# A nanobody interface with the Legionella GrpB acetyltransferase fusion protein

Target sequence: MNAVNIILETKRLILKQPILSDFDGLLQLRTDPQVMQYIGTGDIQTENQVKEFIENAKLYSDEYGLGFYSVFEKETNDFIGQAGLFHLGFNVNQPDIELAYILHTKYWNKGYATELANFSRERLLNYK

Starting nanobody sequence: QVQLQESGGGLVQAGGSLRLSCAASAANSKVLVMGWYRQAPGKERAAAAAAFSGGFTYAADSVKGRFTISRDNAKNTVYLQMNSLKPEDTAVYYCAATVVGGGGEPYWGQGTQVTVSS

Predicted starting complex, target first:
């Protein structure tokens, strides 16, 4: 199975499959208690957990064509967070797709979450 | 060849807590998703919570805020902390796991009974 390098765009954002060079941005995001309090158990993550996430996100995307994306601001090329489009409950045997996103706190309240939500709705409408 | 072993079920009064765990033994397989489904008497099995690596999780609306899923990837083990239990949470809870190359078909545990009395 060939790897798929997906680059998706919104008005201000570029979404790319996560790669190891994203590690520093992902680690900063996932060790920030203000961000992580809303994720899972609320615990910050270790370096190994972040590396494992990058590997597993690639495996998921390679197998199912959906998955988790590193999100960059087009104008600055700053890493701003993560977005995901994945089957509801991670169950690929049903058609519903869930959107998730995790953004660095300095990019909150700038309309990026709404932009990602609108992008996800448009992609799902065109995917059928 | 994935085998799942659940533990932690039992009888508890409403308002109480239980913690379920499920360990996967997955020789030569990479586990992608682990989670919990539940089946109440006379109902279909339904997803309660699921965890992907790195903190992305799912929880059904009926359990959000009360159930917390967590995962230890090194041990291929998933935990479900169930707080503020209600009688309608009474069900057999099944661990589920999917692996790379499995086409999304979950492996299932044998189930553990959770009974919440009024």
């Amino acid at each position: 199975m060939n790897a798929v390098n997906i680059i998706l765009e919104t008005k201000r954002l570029i979404l790319k499959q996560p790669i190891l060079s994203d590690f520093d941005g992902l680690l900063q995001l996932r060790t920030d208690p203000q961000v992580m309090q809303y994720i899972g158990t609320g615990d910050i993550q270790t370096e190994n957990q972040v590396k494992e996430f990058i590997e597993n996100a690639k495996l998921y995307s390679d197998e199912y064509g959906l998955g988790f994306y590193s999100v960059f601001e087009k104008e600055t090329n700053d890493f701003i967070g993560q977005a995901g489009l994945f089957h509801l409950g991670f169950n690929v045997n049903q058609p519903d797709i869930e959107l998730a996103y995790i953004l660095h706190t300095k990019y909150w309240n700038k309309g990026y979450a709404t932009e990602l939500a609108n992008f996800s709705r448009e992609r799902l409408l065109n995917y059928k | 060849q994935v085998q799942l072993q659940e533990s932690g079920g039992g009888l508890v009064q409403a308002g109480g807590s239980l913690r379920l765990s499920c360990a996967a033994s997955a020789a030569n397989s990479k586990v992608l998703v682990m989670g919990w489904y539940r089946q109440a008497p006379g109902k279909e099995r339904a997803a309660a919570a699921a965890a992907f690596s790195g903190g992305f999780t799912y929880a059904a609306d009926s359990v959000k805020g009360r159930f917390t899923i967590s995962r230890d990837n090194a041990k291929n083990t998933v935990y479900l902390q169930m707080n503020s239990l209600k009688p309608e949470d009474t069900a057999v809870y099944y661990c589920a796991a999917t692996v790379v190359g499995g086409g999304g078909e979950p492996y299932w545990g044998q189930g553990t009974q959770v009974t919440v009395s009024s």

The target is the Legionella multifunctional nucleotidyltransferase/glutamate rich protein GrpB/ribosomal protein alanine acetyltransferase, possibly a single domain of it. Its site combines aromatic residues (F53, Y60, F68, F90) with a helical stretch presenting E52, N56, L59, E63 and Y64, and a loop running from G89 to N93. The binder is a 118-residue nanobody, numbered sequentially rather than by an antibody scheme.

Every structure and binding effect described here is a computational prediction, not a measurement. Each candidate is made from the best design so far and compared with it.

## CDR2 and CDR3 along the target helix

The first candidate carries G54->F in CDR2, where the glycine backbone hydrogen-bonds to the target's R30 and Q45. The mutant is classed as reducing predicted affinity and is set aside. It yields no reliable pose, so crowding by the added ring is only a possible explanation.

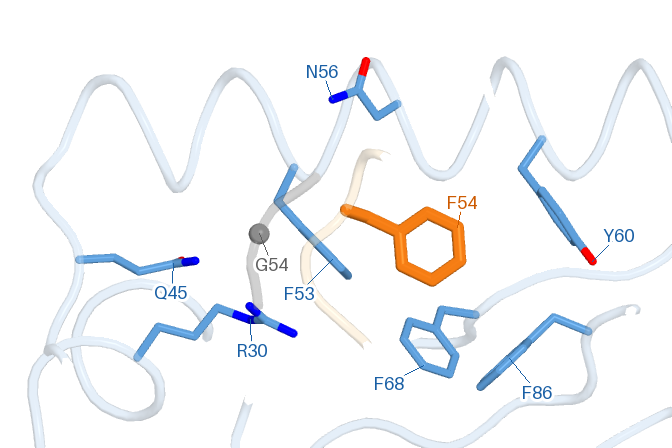
G54->F, with the old residue in gray, the new in orange and target residues, including R30, Q45 and F53, in blue. Each close-up shows one of several predicted models, with close polar atoms joined by dashes; the text follows the consensus of the predictions, so the two can differ.

The next candidate pairs G54->P, at that same glycine, with V100->P, which replaces a CDR3 valine resting on the target's L59. Introduced together, they are predicted to improve binding, and both are carried forward. P54 lies against target E52, while P100 only grazes target E63. Binder Y37 gains contact with target N91 and N93, and the backbone of binder F52 hydrogen-bonds to target N56 in place of binder K30 and S53. Proline may hold either loop in a favorable shape, but neither mutation can be credited alone.

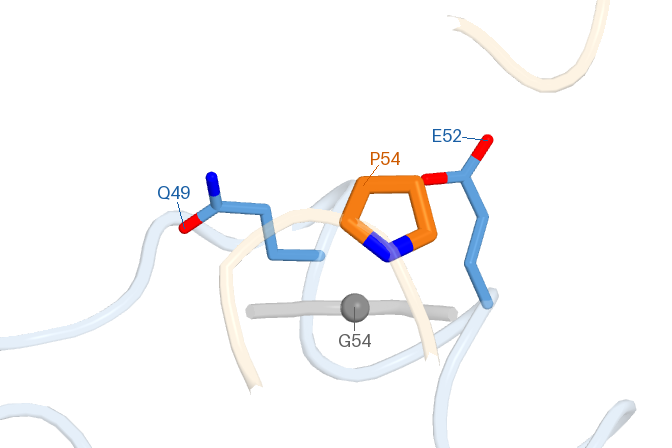
G54->P near target Q49 and E52, with the old binder overlaid on the new pose.

G103->S alters a CDR3 glycine whose backbone hydrogen-bonds to the target's E63. Predicted binding moves in neither direction, and glycine stays. Serine keeps the bond, which needs no particular side chain, although binder P106 loses contact with target N93.

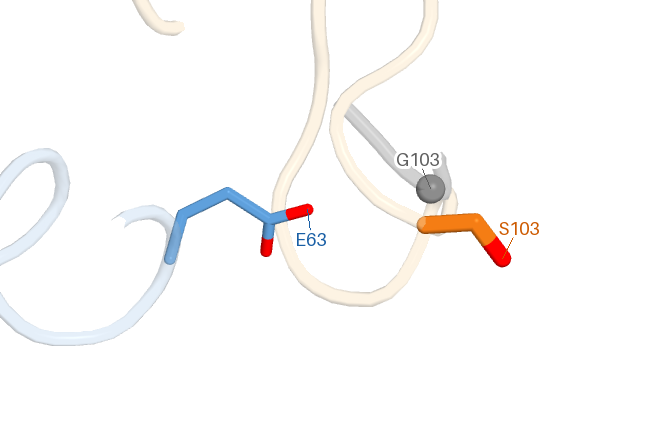
G103->S beside target E63.

T98->E replaces a CDR3 threonine that only brushes the target's Y64 and V92. It seems to leave computed affinity intact and is not adopted. The glutamate hydrogen-bonds to Y64 and rests on V92, but binder G103 and G104 lose their bonds to target E63, and binder Y37 leaves target N93. Gains and losses plausibly cancel.

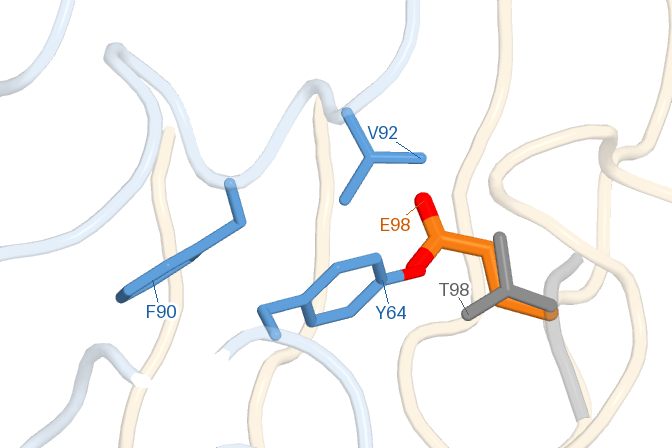
T98->E with target Y64, F90 and V92.

## CDR2 and the aromatic patch

F52->I changes a CDR2 ring that sits among the target's F53, N56, A57, Y60, F68 and F90. The prediction classes this mutant as affinity-reducing, and phenylalanine stays. Isoleucine retains the backbone bond to N56 and contact with Y60, F68 and F90, but no longer reaches F53 or A57. In this pose, a branched side chain probably covers the patch less well than a flat ring.

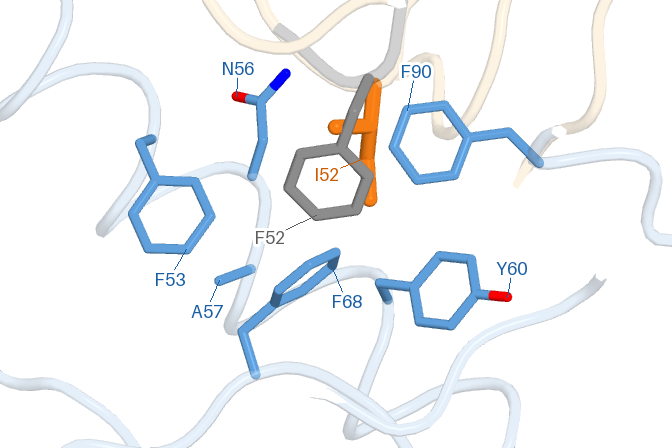
F52->I among target F53, N56, A57, Y60, F68 and F90.

F52->D replaces the same ring and comes with G104->I, at a CDR3 glycine whose backbone bonds to the target's E63 and Y64. In this binder, the pair severely impairs predicted binding and is discarded. No dependable pose emerges. Burying a carboxylate among aromatic rings would be costly, and isoleucine could distort CDR3, but the two effects cannot be separated.

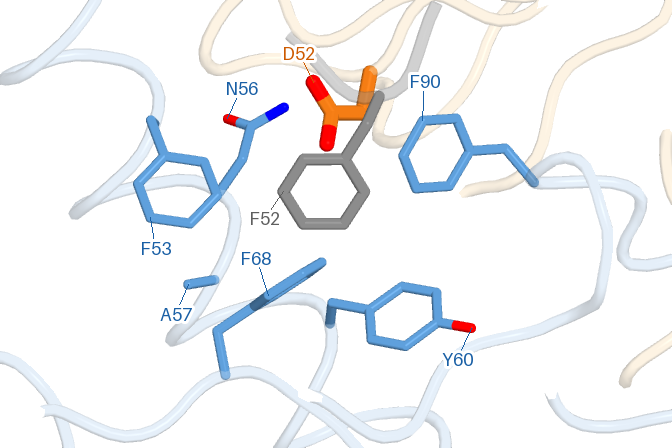
F52->D overlaid on the earlier pose, with target F53, Y60, F68 and F90.

P54->R puts a long, positively charged side chain where proline meets the target's E52. The direction of predicted binding is steeply downward, and proline stays. Although a salt bridge might seem available, the binder cannot be placed with confidence. Taken with G54->F, this suggests that position 54 tolerates bulk poorly.

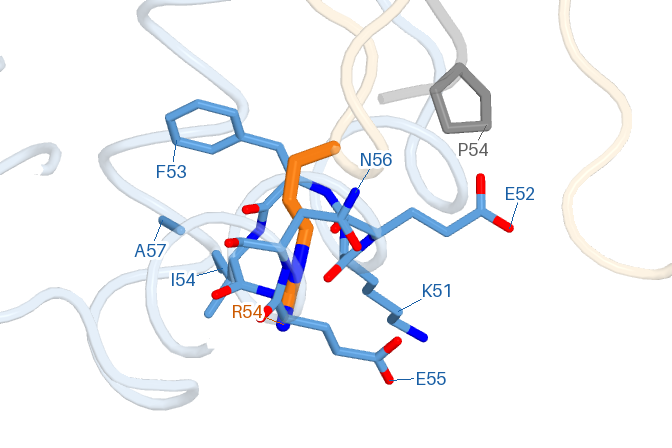
P54->R overlaid on the earlier pose, beside target residues K51 to A57.

F52->S and F56->G together remove two CDR2 rings, the first from the aromatic patch and the second from the target's R30, F53, F68 and F90. The pair seems to leave modelled affinity about the same and is not retained. S52 still meets target Y60 and F90, while G56 makes little contact. The pose shifts: binder L32 reaches target Y64, binder S53 bonds through its backbone to target N56, and binder P54 meets target F53, while binder Y37 loses target N91. This rearrangement may compensate for the missing rings, so the value of F52 appears to depend on the pose.

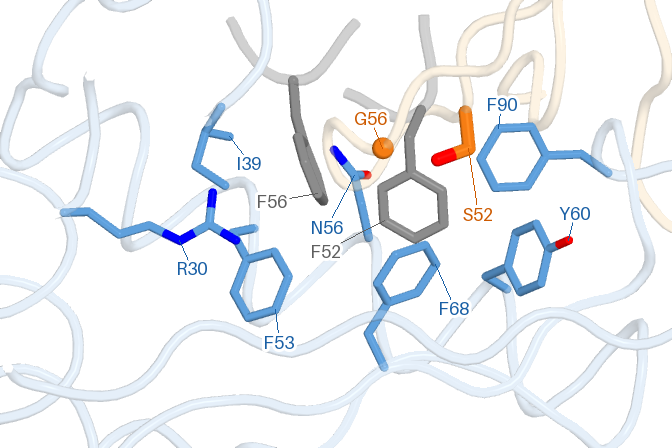
F52->S and F56->G with target R30, F53, Y60, F68 and F90.

## The CDR3 edge and the CDR2 turn

E105->R reverses the charge of a CDR3 residue that has no persistent contact with the target. This mutant is classed as enhancing predicted affinity and becomes the best design so far. Arginine makes no persistent contact either, although binder F56 now reaches target I39. The contacts do not readily explain the gain; a more favorable charge near the acidic target E63 is one possibility.

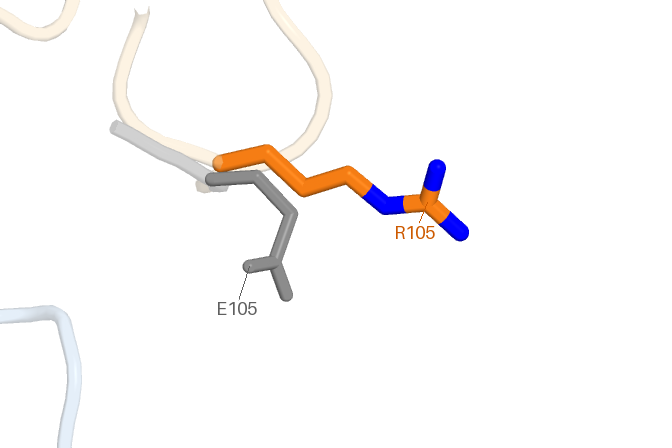
E105->R, with no target residue near enough to be drawn.

G101->L and G104->D replace two CDR3 glycines whose backbones bond to the target's E63, and in the case of G104 also to Y64. When introduced, they greatly weaken predicted binding and are dropped. L101 keeps its bond, whereas D104 loses both and only skims target V92 and N93. Repulsion from E63 or loss of glycine's backbone freedom may be responsible, though the leucine could also contribute.

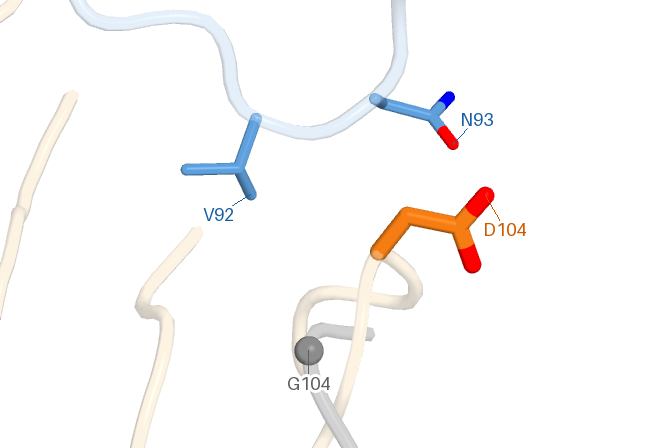
G104->D near target V92 and N93, with the old binder overlaid on the new pose.

S53->A and P54->F change neighboring CDR2 residues that lie against the target's N56 and E52, respectively. Predicted binding turns sharply downward, and neither is kept. The pose is too uncertain for contacts to be read. Bulk at position 54 is again a reasonable suspect, with the alanine's share unknown.

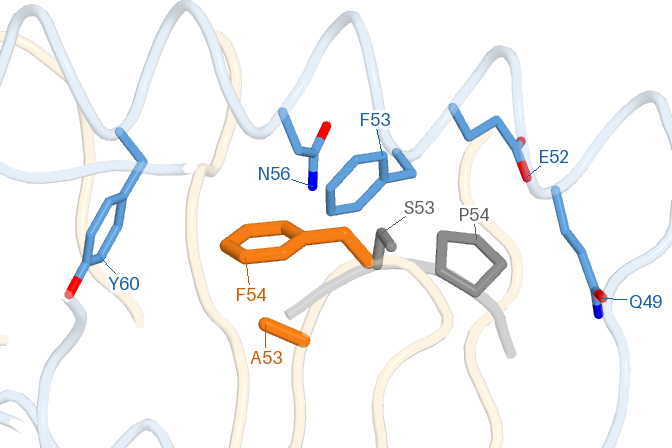
S53->A and P54->F overlaid on the earlier pose, near target E52, F53 and N56.

G103->S returns, now alongside R105, at the glycine whose backbone bonds to the target's E63. It seems to leave predicted affinity unchanged, and glycine again stays. This time serine scarcely meets E63, and binder P100 loses contact with target L59, suggesting that this particular backbone bond is dispensable.

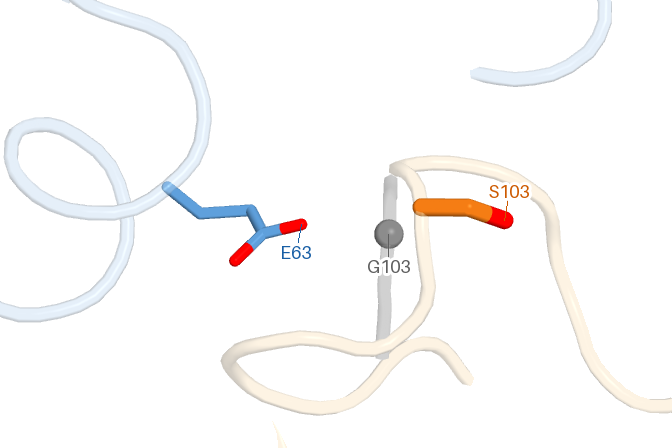
G103->S and target E63 in the design carrying R105.

S53->R replaces the serine resting on the target's N56, while G55->L replaces a glycine in slight contact with target Q45 and Q49. The computed classification is strongly affinity-reducing, and the pair is rejected. R53 still meets N56, and L55 lies against target D43 and Q45. However, binder F52 loses its bond to N56 and its contact with target A57, and binder P54 leaves target E52. The larger side chains may pry the turn away from the helix.

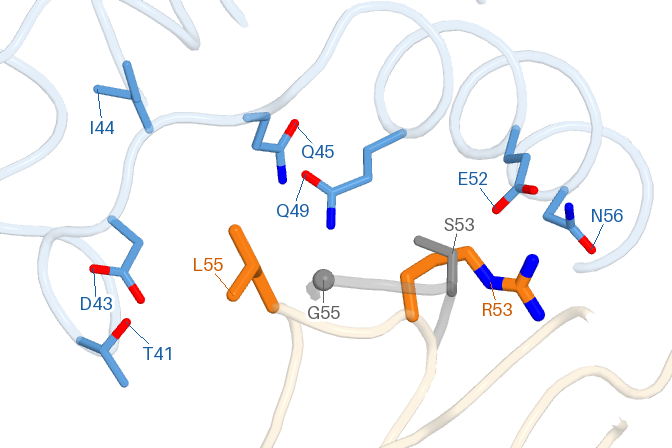
S53->R and G55->L with target D43, Q45, Q49, E52 and N56.

P54->F is next combined with T98->G, changing the proline on the target's E52 and the threonine that brushes target Y64 and V92. In this binder, the mutations are predicted to impair binding severely, and neither is carried forward. The pose shifts, with F54 against target F53, Y60 and F86, and G98 only just reaching Y64. Binder Y37 trades target N91 for G89. The new aromatic contacts apparently fail to repay the displacement, though either mutation could contribute to it.

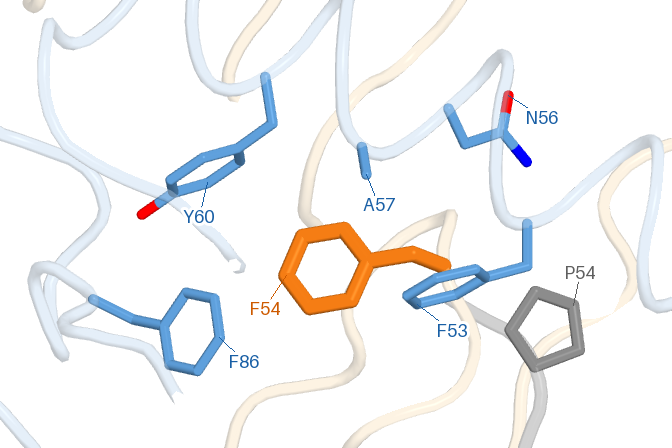
P54->F with target F53, Y60 and F86, the old binder overlaid on the new pose.

## CDR1 and the base of CDR3

L32->V shortens a CDR1 side chain lying against the target's L59 and E63. It seems to enhance predicted affinity and is carried forward. V32 contacts target L59 and Y60, and its backbone hydrogen-bonds to target N56. Binder N73 also gains a bond to N56, while binder F52 loses its own, and binder V33 moves from target F90 to V92. The shorter side chain may let CDR1 settle closer to the helix.

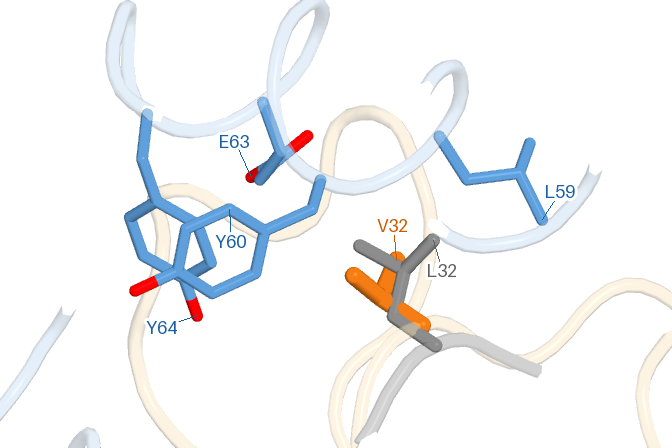
L32->V with target L59, Y60, E63 and Y64.

V99->A trims a CDR3 residue in marginal contact with the target's E63. Predicted binding shows no clear movement, and valine stays. Alanine's contact is equally marginal, so this side chain probably contributes little to the interface.

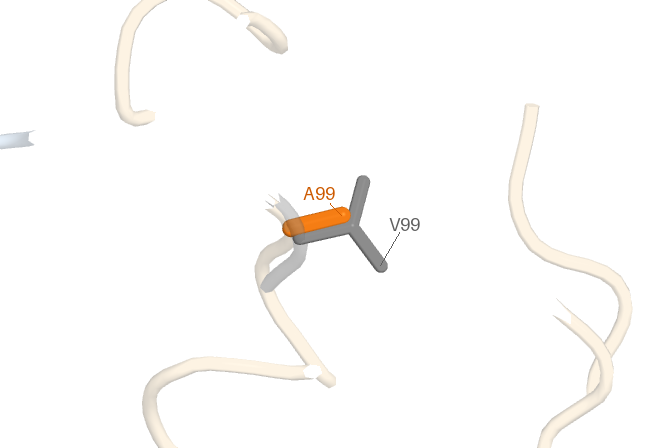
V99->A, with no target residue near enough to be drawn.

## The interface as a whole

The best design overall carries L32->V, G54->P, V100->P and E105->R. It is predicted to bind far better than the starting nanobody, and its interface is modelled with confidence.

Final sequence: QVQLQESGGGLVQAGGSLRLSCAASAANSKVVVMGWYRQAPGKERAAAAAAFSPGFTYAADSVKGRFTISRDNAKNTVYLQMNSLKPEDTAVYYCAATVPGGGGRPYWGQGTQVTVSS

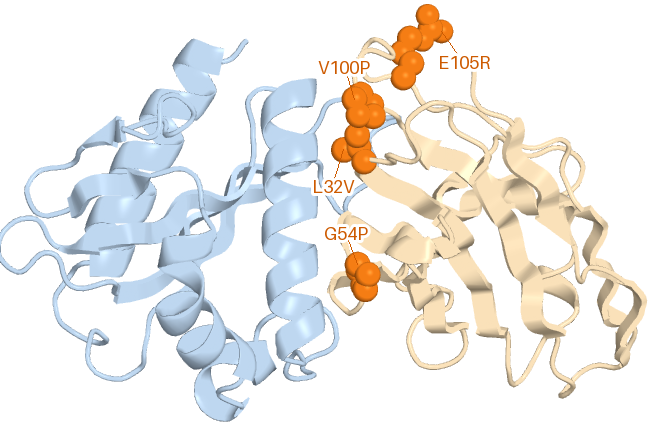
The final complex, with the target in pale blue, the binder in pale orange and side chains that differ from the start as orange spheres.

The predictions favor a binder that covers the aromatic patch and keeps its loops close to the helix. In the retained pose, binder F52 and F56 supply the covering rings, although a shifted pose does about as well without both. Along the helix, the preferred residues are compact: valine at binder position 32 against target L59 and Y60, serine at 53 against target N56, and proline at 54 against target E52, adopted together with proline at 100. Binder glycines 101, 103 and 104 offer backbone bonds to target E63, and 103 also accepts serine. Binder Y37, P106 and W108 contact the target loop from N91 to N93, and arginine is favored over glutamate at binder position 105 despite lacking a steady contact.

Above all, the predictions disfavor large side chains at binder position 54, and they also disfavor isoleucine at 52. Evidence from paired mutations adds caution against aspartate at 52, enlarging 53 and 55 together, and replacing the glycine at 104.